Tuning a minibinder against an Aureimonas LuxR-type protein

The target is an HTH luxR-type domain-containing protein from Aureimonas, possibly just one domain of it.

Target sequence: MRKNLIPVLLQEHAAGQLDSLENIHRIGSKLALEESAHHNLWITDTSPADPLDFRSLGSVETMDVRGSLARLRDYPDQPFIRRDVIRPMLHVMANRTPTVFHLKATIQDHVAVYDKLIIQVGSYNVTLVQAYLVLRVFTEEQLAPREEQLLDLLASGYSAKEIGLLTKVSFRTVETQIAQLREKIGARNTAHAAAIGTARRLTRTNGERPDRAAGGGRGGT

Starting binder: MDYEQLKANMATLMRRFASEKDDGDFDREDLEFAVIAFYLTDGGGTVEELYDIAEEVLEEWREANR

The two are predicted to dock like this:
């Protein structure tokens, strides 16, 4: 069972326990030992005037206090750094209030749903990421038409029996087809396959992943 | 970025994730989740670099468990 660390970290902040790098490291290490949730606690030195010169100190547990990590300007994905890392940091620095961001991001062929808690402590920005869901999004080219149909029906909540009736295919054949689909997409079970189908459906609706081969001539919409 | 620091941080995250698994089993889906969760923090490396690092960490774990 994954524990929500946001309330815990907010309590530590309110109690004044996040008042130095040493205490942040101690608390972060304690939380990591007590928790096995999908989270990452990260520290950024925000003492430079230019946000692009902020330096990541890394995970609280393995933090290199000598600043061996690169400045934010040196990170490879600058659009992501400026929009999704720097902008939230500046918001919290300006309003001086711990803030939770409820986020969804598409990163290459994955959709992630996560919370980001940001706390500013002096010149240090403390960030907790708690990822709840990471799902692969498959393109039209990666799935045969029948596989796509099955995935869509599973995402709509139909059982194998209902799919058989709707598509005029025997229940046994549908079960075999679903098992083959699950193996192809790496789904642990049918519920996981339905989640993958839902993520694909939502990504297409948002236009974040065009799945048409002719999209190059139509990028001006 | 400092490769050794990125690797140490990734291994730390992966250890926390793996502690939820019997025998420390860590499949491809777990790897995918760890890489993306790490990327979401502050983008310390490209997704490709982070996969390479995570695979290296897994290889070291397998060697240690022989």
């Amino acid at each position: 069972m994954r524990k929500n660390l946001i309330p815990v970290l907010l309590q530590e902040h309110a109690a004044g326990q996040l008042d130095s790098l040493e205490n942040i490291h101690r608390i972060g290490s304690k939380l990591a030992l007590e928790e096995s949730a999908h989270h990452n606690l990260w520290i950024t030195d925000t003492s430079p005037a230019d946000p692009l010169d902020f330096r990541s100190l890394g995970s609280v547990e393995t933090m290199d206090v000598r600043g061996s990590l690169a400045r934010l300007r040196d990170y490879p994905d600058q659009p992501f750094i400026r929009r999704d890392v720097i902008r939230p940091m500046l918001h919290v620095m300006a309003n001086r209030t711990p803030t939770v961001f409820h986020l969804k991001a598409t990163i290459q062929d994955h959709v992630a749903v996560y919370d980001k808690l940001i706390i500013q402590v002096g010149s240090y920005n403390v960030t907790l990421v708690q990822a709840y869901l990471v799902l692969r999004v498959f393109t039209e080219e990666q799935l045969a038409p029948r596989e796509e149909q099955l995935l869509d029906l599973l995402a709509s909540g139909y059982s194998a029996k209902e799919i058989g009736l709707l598509t005029k295919v025997s229940f046994r054949t549908v079960e075999t087809q679903i098992a083959q689909l699950r193996e192809k997409i790496g789904a642990r079970n049918t519920a996981h396959a339905a989640a993958i189908g839902t993520a694909r459906r939502l990504t297409r609706t948002n236009g974040e992943r065009p799945d048409r081969a002719a999209g190059g001539g139509r990028g001006g919409t | 970025m400092d490769y050794e620091q990125l690797k140490a941080n990734m291994a730390t995250l992966m250890r926390r994730f793996a502690s939820e698994k019997d025998d420390g089993d860590f499949d491809r889906e777990d790897l995918e989740f760890a890489v993306i969760a790490f990327y979401l923090t502050d983008g310390g490396g490209t997704v490709e670099e982070l996969y390479d690092i995570a695979e290296e960490v897994l290889e070291e774990w397998r060697e240690a468990n022989r």

All structures and outcomes here are model predictions, and none has been checked by experiment.

The first variant is L40F+D42L. Binder Leu40, in the second helix, rests against target Ile107 and Tyr114, while Asp42, in the following loop, hydrogen-bonds to target Trp42. The pair scores below the starting design, which stays as the reference. The model cannot place this variant reliably. A ring may crowd the leucine's site, or the lost hydrogen bond may matter.

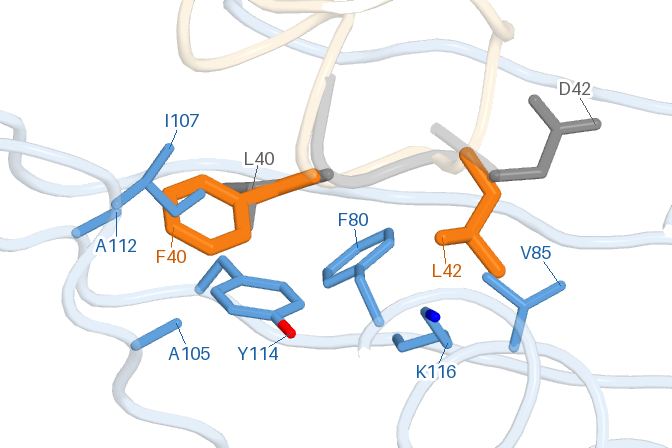
L40F and D42L overlaid on the earlier pose near target Ile107, Tyr114 and Lys116, with old side chains gray, new ones orange and target residues blue. The close-ups each come from a single predicted structure, whose polar contacts are dashed; the discussion ignores those that don't recur across predictions.

L13A+F17L+E20A trims the binder's first helix. Leu13 grazes target His39 and Asn40, Phe17 leans on target His38, and Glu20 meets target Ser36 and the backbone of Ala37. Computed binding is about unchanged, and the reference stays. Neither alanine keeps a steady contact, and Leu17 only brushes target Ala37. These side chains seem to contribute little, although a new salt bridge from binder Asp30 to target Arg188 could mask a loss.

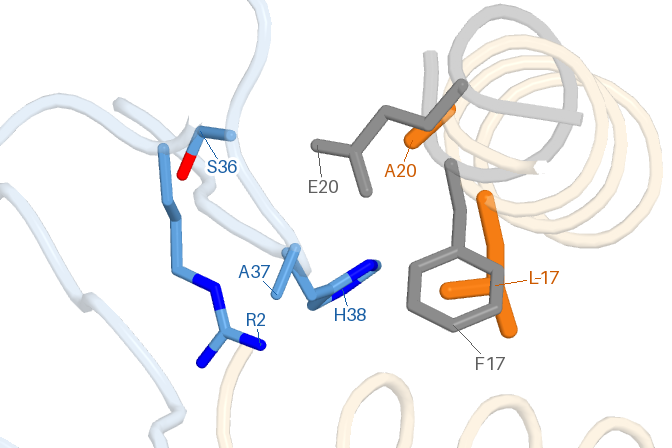
E20A and F17L beside target Arg2, Ser36, Ala37 and His38.

In E32D+G44P, the binder's second-helix Glu32 starts out hydrogen-bonded to target His110, and loop residue Gly44 lies loosely by target Tyr75 and Pro76. This variant is a better predicted binder and becomes the reference. Asp32 still touches His110, without the hydrogen bond, and Pro44 settles against Tyr75. Proline may stiffen the loop while adding nonpolar surface, but neither swap is tried alone.

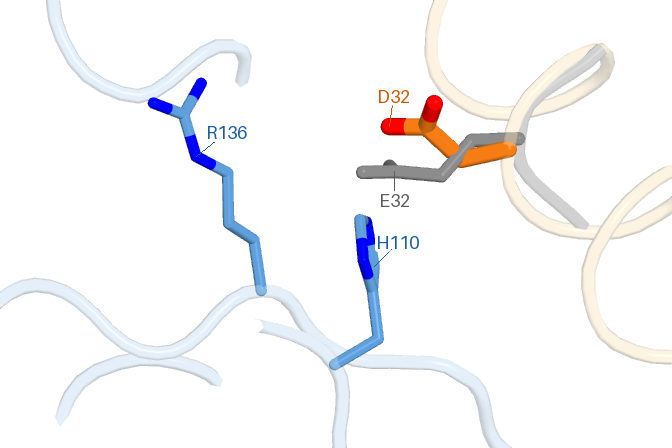
E32D with target His110 and Arg136.

N9H+P44M+V47N spans all of the binder's length but its tail. First-helix Asn9 hydrogen-bonds to target Thr62 and the backbone of Ser59, Pro44 sits on target Tyr75, and third-helix Val47 touches target Gln108. The variant scores far below the reference and is dropped. No dependable pose emerges. Histidine may fit the asparagine's polar site poorly, and methionine would loosen the loop, but the blame cannot be divided.

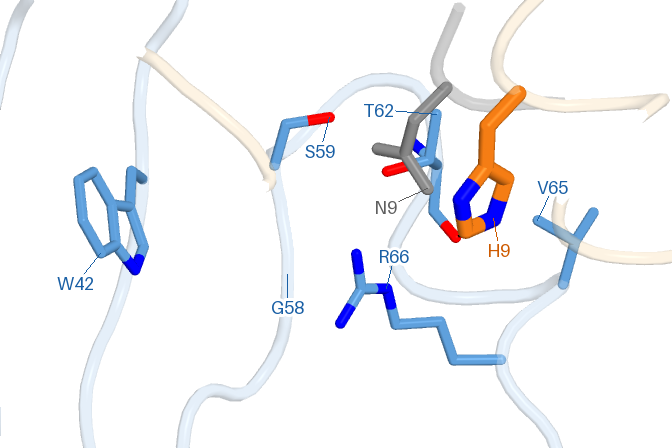
N9H among target Trp42, Ser59 and Thr62.

Next is R16G+F38L. Binder Arg16 reaches from the first helix to form a salt bridge with target Glu61 and a hydrogen bond to the backbone of His39. Second-helix Phe38 lies against target Trp42. Predicted affinity is lower, so the reference holds. The binding position becomes uncertain, plausibly because glycine removes a charged anchor and weakens the helix while leucine gives up contact between aromatic rings.

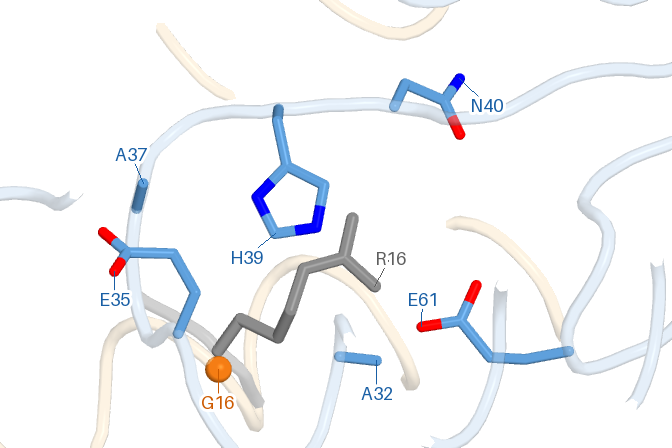
R16G overlaid on the earlier pose near target Ala32, His39 and Glu61.

G43L changes one binder loop residue, a glycine that skims target Tyr75, Pro76 and Phe80. The swap is predicted to be damaging and is not kept. Leucine does reach target Trp42, Tyr75, Phe80, Ile81 and Val85, but the binder shifts, and its Asn9 loses the hydrogen bond to target Ser59. Filling this hydrophobic space apparently costs more in overall fit than it returns.

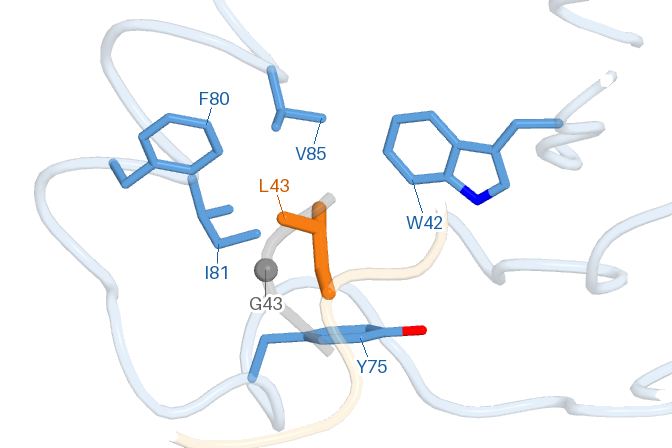
G43L with target Trp42, Tyr75, Phe80, Ile81 and Val85.

A8Q+N9V+F38L replaces binder Ala8, at the edge of target Thr62, along with Asn9, the partner of target Ser59 and Thr62, and Phe38, the neighbor of target Trp42. Computed binding goes down, leaving the reference in place. The model finds no convincing arrangement. Valine cannot make asparagine's side-chain hydrogen bonds, which is one likely cost, though Leu38 is also a suspect.

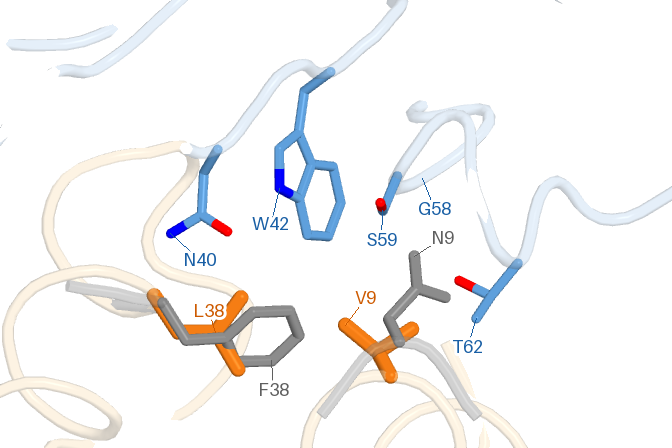
N9V and F38L near target Asn40, Trp42, Ser59 and Thr62.

With F33M+D42G, the binder exchanges second-helix Phe33, which covers target His38 and the strand from Ala131 to Val134, and Asp42, here hydrogen-bonded to target Trp42, Ser56 and Tyr75. The pair is predicted to be tolerated, scoring level with the reference, and is not adopted. Met33 keeps target Ala131, Leu133 and Val134, while Gly42 bonds to Tyr75 through its backbone. A flexible hydrophobic chain seems able to do much of the ring's job, unless the swaps offset each other.

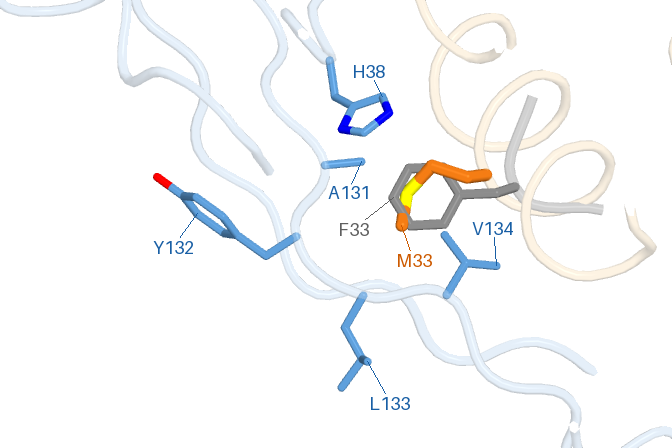
F33M over target His38 and Ala131 through Val134.

A37L+T41S alters the binder's second helix. Ala37 scarcely reaches target Val129 and Ala131, while Thr41 hydrogen-bonds to target Asn40 and touches Trp42 and Val129. The variant scores above the reference and replaces it. Leu37 now presses against target His38, His39 and Val129, and Ser41 stays beside Asn40 and Val129. The leucine probably fills space that alanine left empty, though the smaller serine may help it fit.

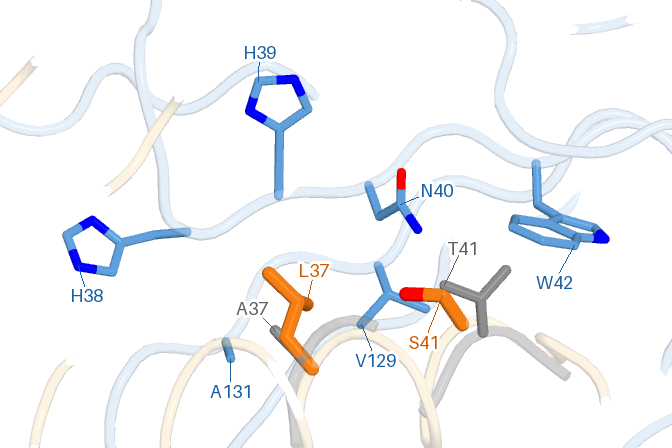
T41S and A37L with target His38, His39, Asn40 and Val129.

D42G now comes alone. In this reference, binder Asp42 touches target Trp42 and Val85, forms a salt bridge with Lys116 and bonds through its backbone to Tyr75. Predicted affinity is higher, and the swap is carried forward. Gly42 keeps the backbone bond, and binder Ser41 gains a hydrogen bond to target Asn40. Despite the lost salt bridge, removing a charge from partly nonpolar surroundings may let the loop seat better. The earlier neutral result with this glycine came with Met33 and a different reference.

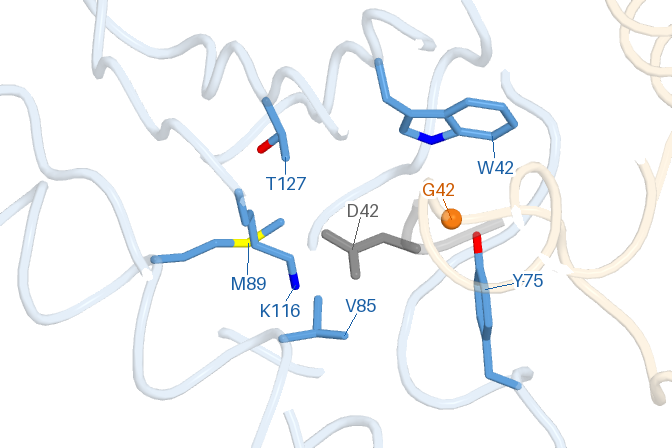
D42G near target Trp42, Tyr75, Val85 and Lys116.

In D2N+E20K+G43P, binder Asp2, near the chain's start, just reaches target Leu69. Glu20 has a salt bridge to target Arg2, and Gly43 lightly touches target Trp42 and Tyr75. This is a poorer predicted binder and is set aside. Asn2 changes little, Lys20 trades the salt bridge for a hydrogen bond to the backbone of target Glu35, and Pro43 meets Trp42. Charge reversal may hurt, but the earlier leucine result also suggests that binder position 43 needs glycine's small size or flexibility.

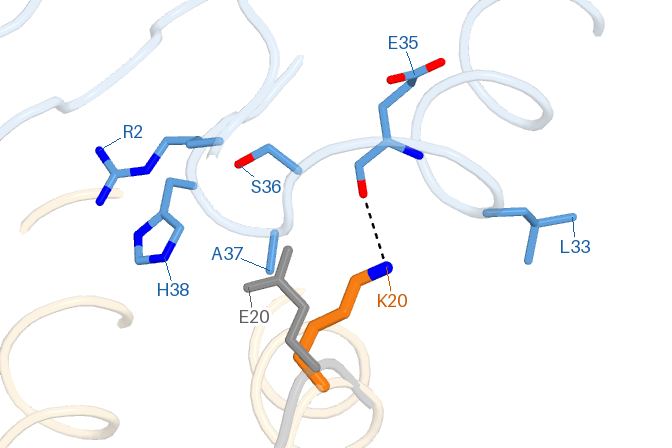
E20K with target Arg2, Glu35, Ser36 and Ala37.

L6I+F38Y+L40K involves the binder's first-helix Leu6 on target Leu69, Phe38 on target Trp42, and Leu40 on target Ile107 and Tyr114. Computed binding falls, and the reference is retained. Ile6 loses steady contact, Tyr38 stays on Trp42, and Lys40 hydrogen-bonds to Tyr114 while lying among target Phe80, Ile107 and Val129. Placing a charge in that hydrophobic patch may outweigh the new bond, although the other swaps could share the cost.

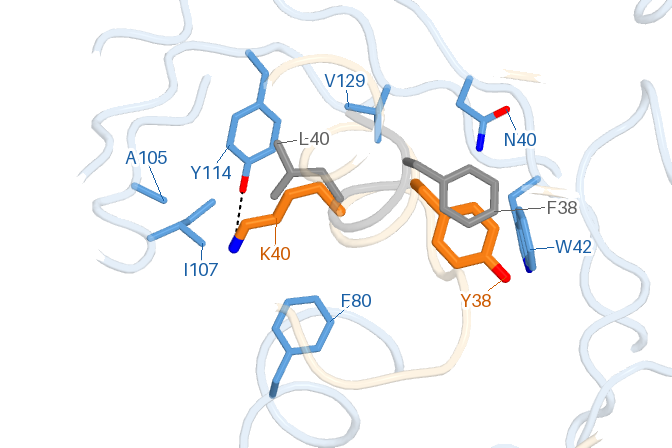
L40K and F38Y among target Trp42, Phe80, Ile107, Tyr114 and Val129.

T12A+E48D shortens the binder's first-helix Thr12, which rests on target Glu61 and Thr62, and third-helix Glu48, which hardly contacts target Gln108. Predicted affinity stays about the same, and neither swap is kept. Ala12 pulls back from its partners while Asp48 hydrogen-bonds to Gln108. Either both contacts are minor or the changes cancel.

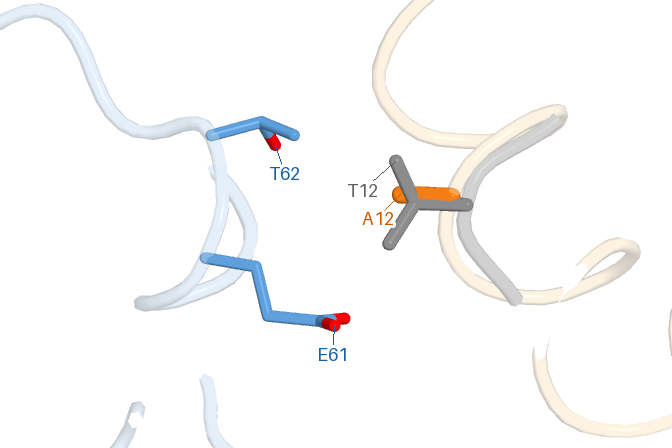
T12A beside target Glu61 and Thr62.

L13N+F38E+Y39D acts on binder Leu13, loosely next to target His39 and Asn40, on Phe38 against target Trp42, and on second-helix Tyr39 against target Phe80 and Ile107. The combination is predicted to be severely damaging and is discarded. Its placement on the target is unresolved. Adjacent acids are likely poor substitutes for rings facing nonpolar surfaces, and Asp39 could also repel nearby target Asp77.

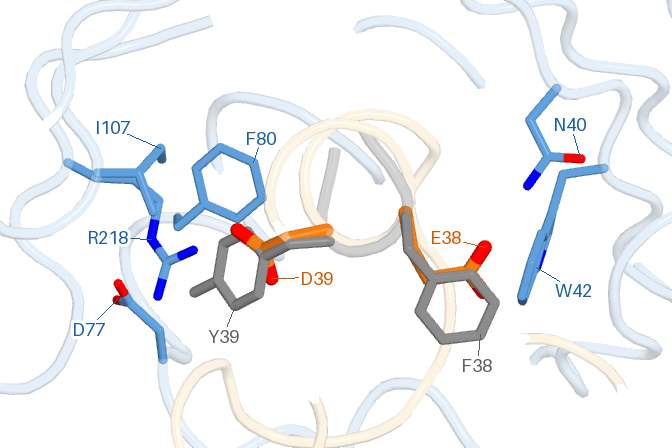
Y39D and F38E overlaid on the earlier pose near target Trp42, Asp77, Phe80 and Ile107.

S19R changes a serine in the binder's first helix that has no lasting contact with the target. It scores on a par with the reference, which is kept. Arg19 forms a salt bridge with target Glu35, but such a pair at the rim probably gains little over contact with water.

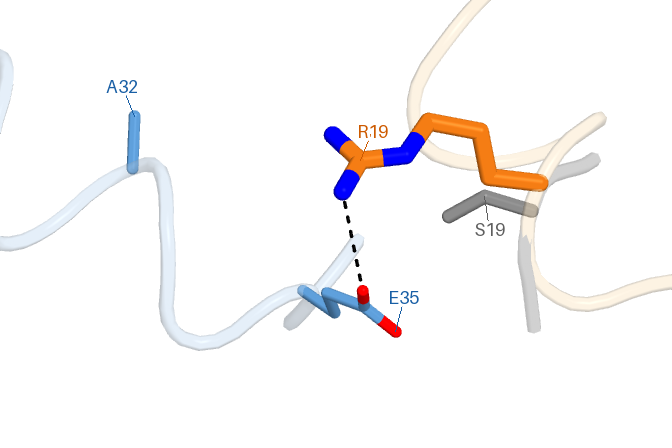
S19R near target Ala32 and Glu35.

D32R+Y39K replaces binder Asp32, now hydrogen-bonded to target His110, and Tyr39, which lies on target Phe80 and Ile107. Computed binding barely moves, so the reference stands. Arg32 ends up near the like charge of target Arg136, and Lys39 keeps only Ile107. Lysine's long carbon chain may partly stand in for the ring, but the contacts do not explain why these changes cost so little.

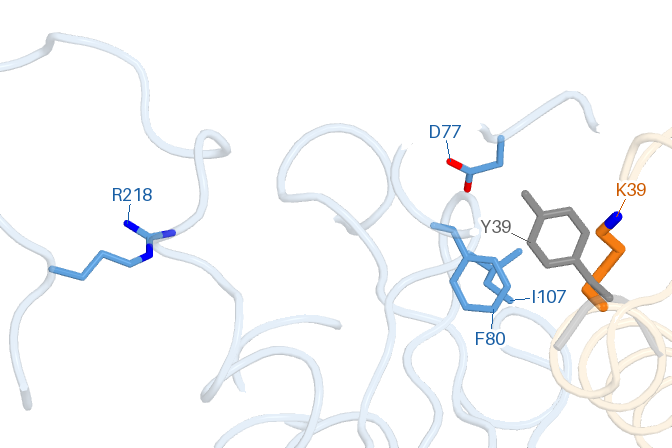
Y39K with target Asp77, Phe80 and Ile107.

A8R+F33Y+L37I takes in binder Ala8, on the fringe of target Thr62, Phe33 on target His38, Ala131, Leu133 and Val134, and Leu37 on target His38, His39 and Val129. The set is predicted to be advantageous and becomes the reference. Arg8 remains peripheral. Tyr33 preserves the ring's contacts and adds a hydrogen bond to the backbone of Val134, while Ile37 exchanges Val129 for target Asn40 and Ala131. The added bond and the repacking are both plausible causes, and no variant separates them.

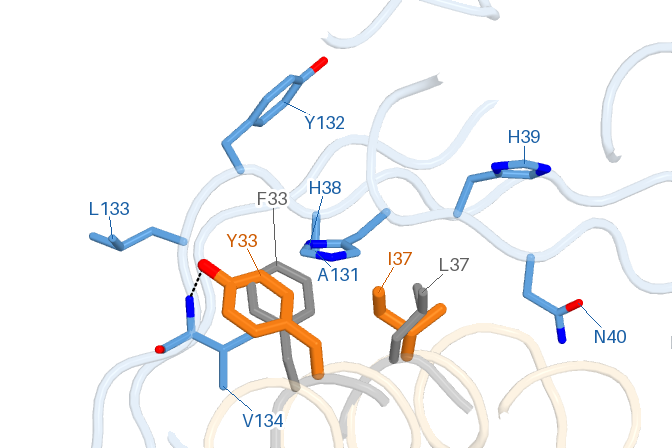
F33Y and L37I with target His38, His39, Asn40, Ala131 and Val134.

That variant is the best overall, scoring far above the start with a confidently modelled interface. It carries A8R+E32D+F33Y+L37I+T41S+D42G+G44P, with position 37 having passed from alanine through leucine.

Final binder: MDYEQLKRNMATLMRRFASEKDDGDFDREDLDYAVIIFYLSGGPGTVEELYDIAEEVLEEWREANR

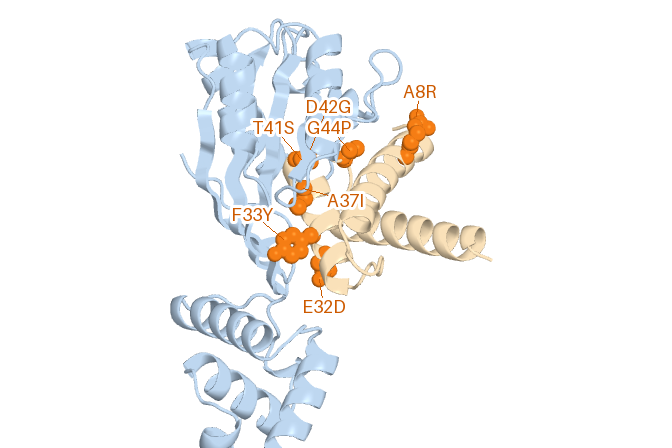
The final complex, with the target pale blue, the binder pale orange and side chains that differ from the start as orange spheres.

The predictions favor a largely hydrophobic second helix laid across the target's strands. Binder position 33 suits a large side chain over target Ala131 to Val134, with tyrosine also reaching the backbone, and 37 suits leucine or isoleucine beside target His38 and His39. Binder Phe38 on target Trp42, and Ile36 and Leu40 on target Ile107, complete this face. Position 39 is more forgiving, holding tyrosine or, in one pairing, lysine.

In the binder's next stretch, the model prefers small residues at 41 to 43, followed by proline against target Tyr75. Glycine at 42 is the only gain isolated to a single swap. On the first helix, binder Asn9 and Arg16 appear to be polar anchors for target Ser59, Thr62 and Glu61, though both are only ever replaced alongside other residues.

The predictions argue against bulk at binder position 43 and, less directly, against charge at 38 or 40 and an acid at 39. An extra salt bridge at the rim brings no clear computed gain, and added contacts can backfire when they shift the whole binder.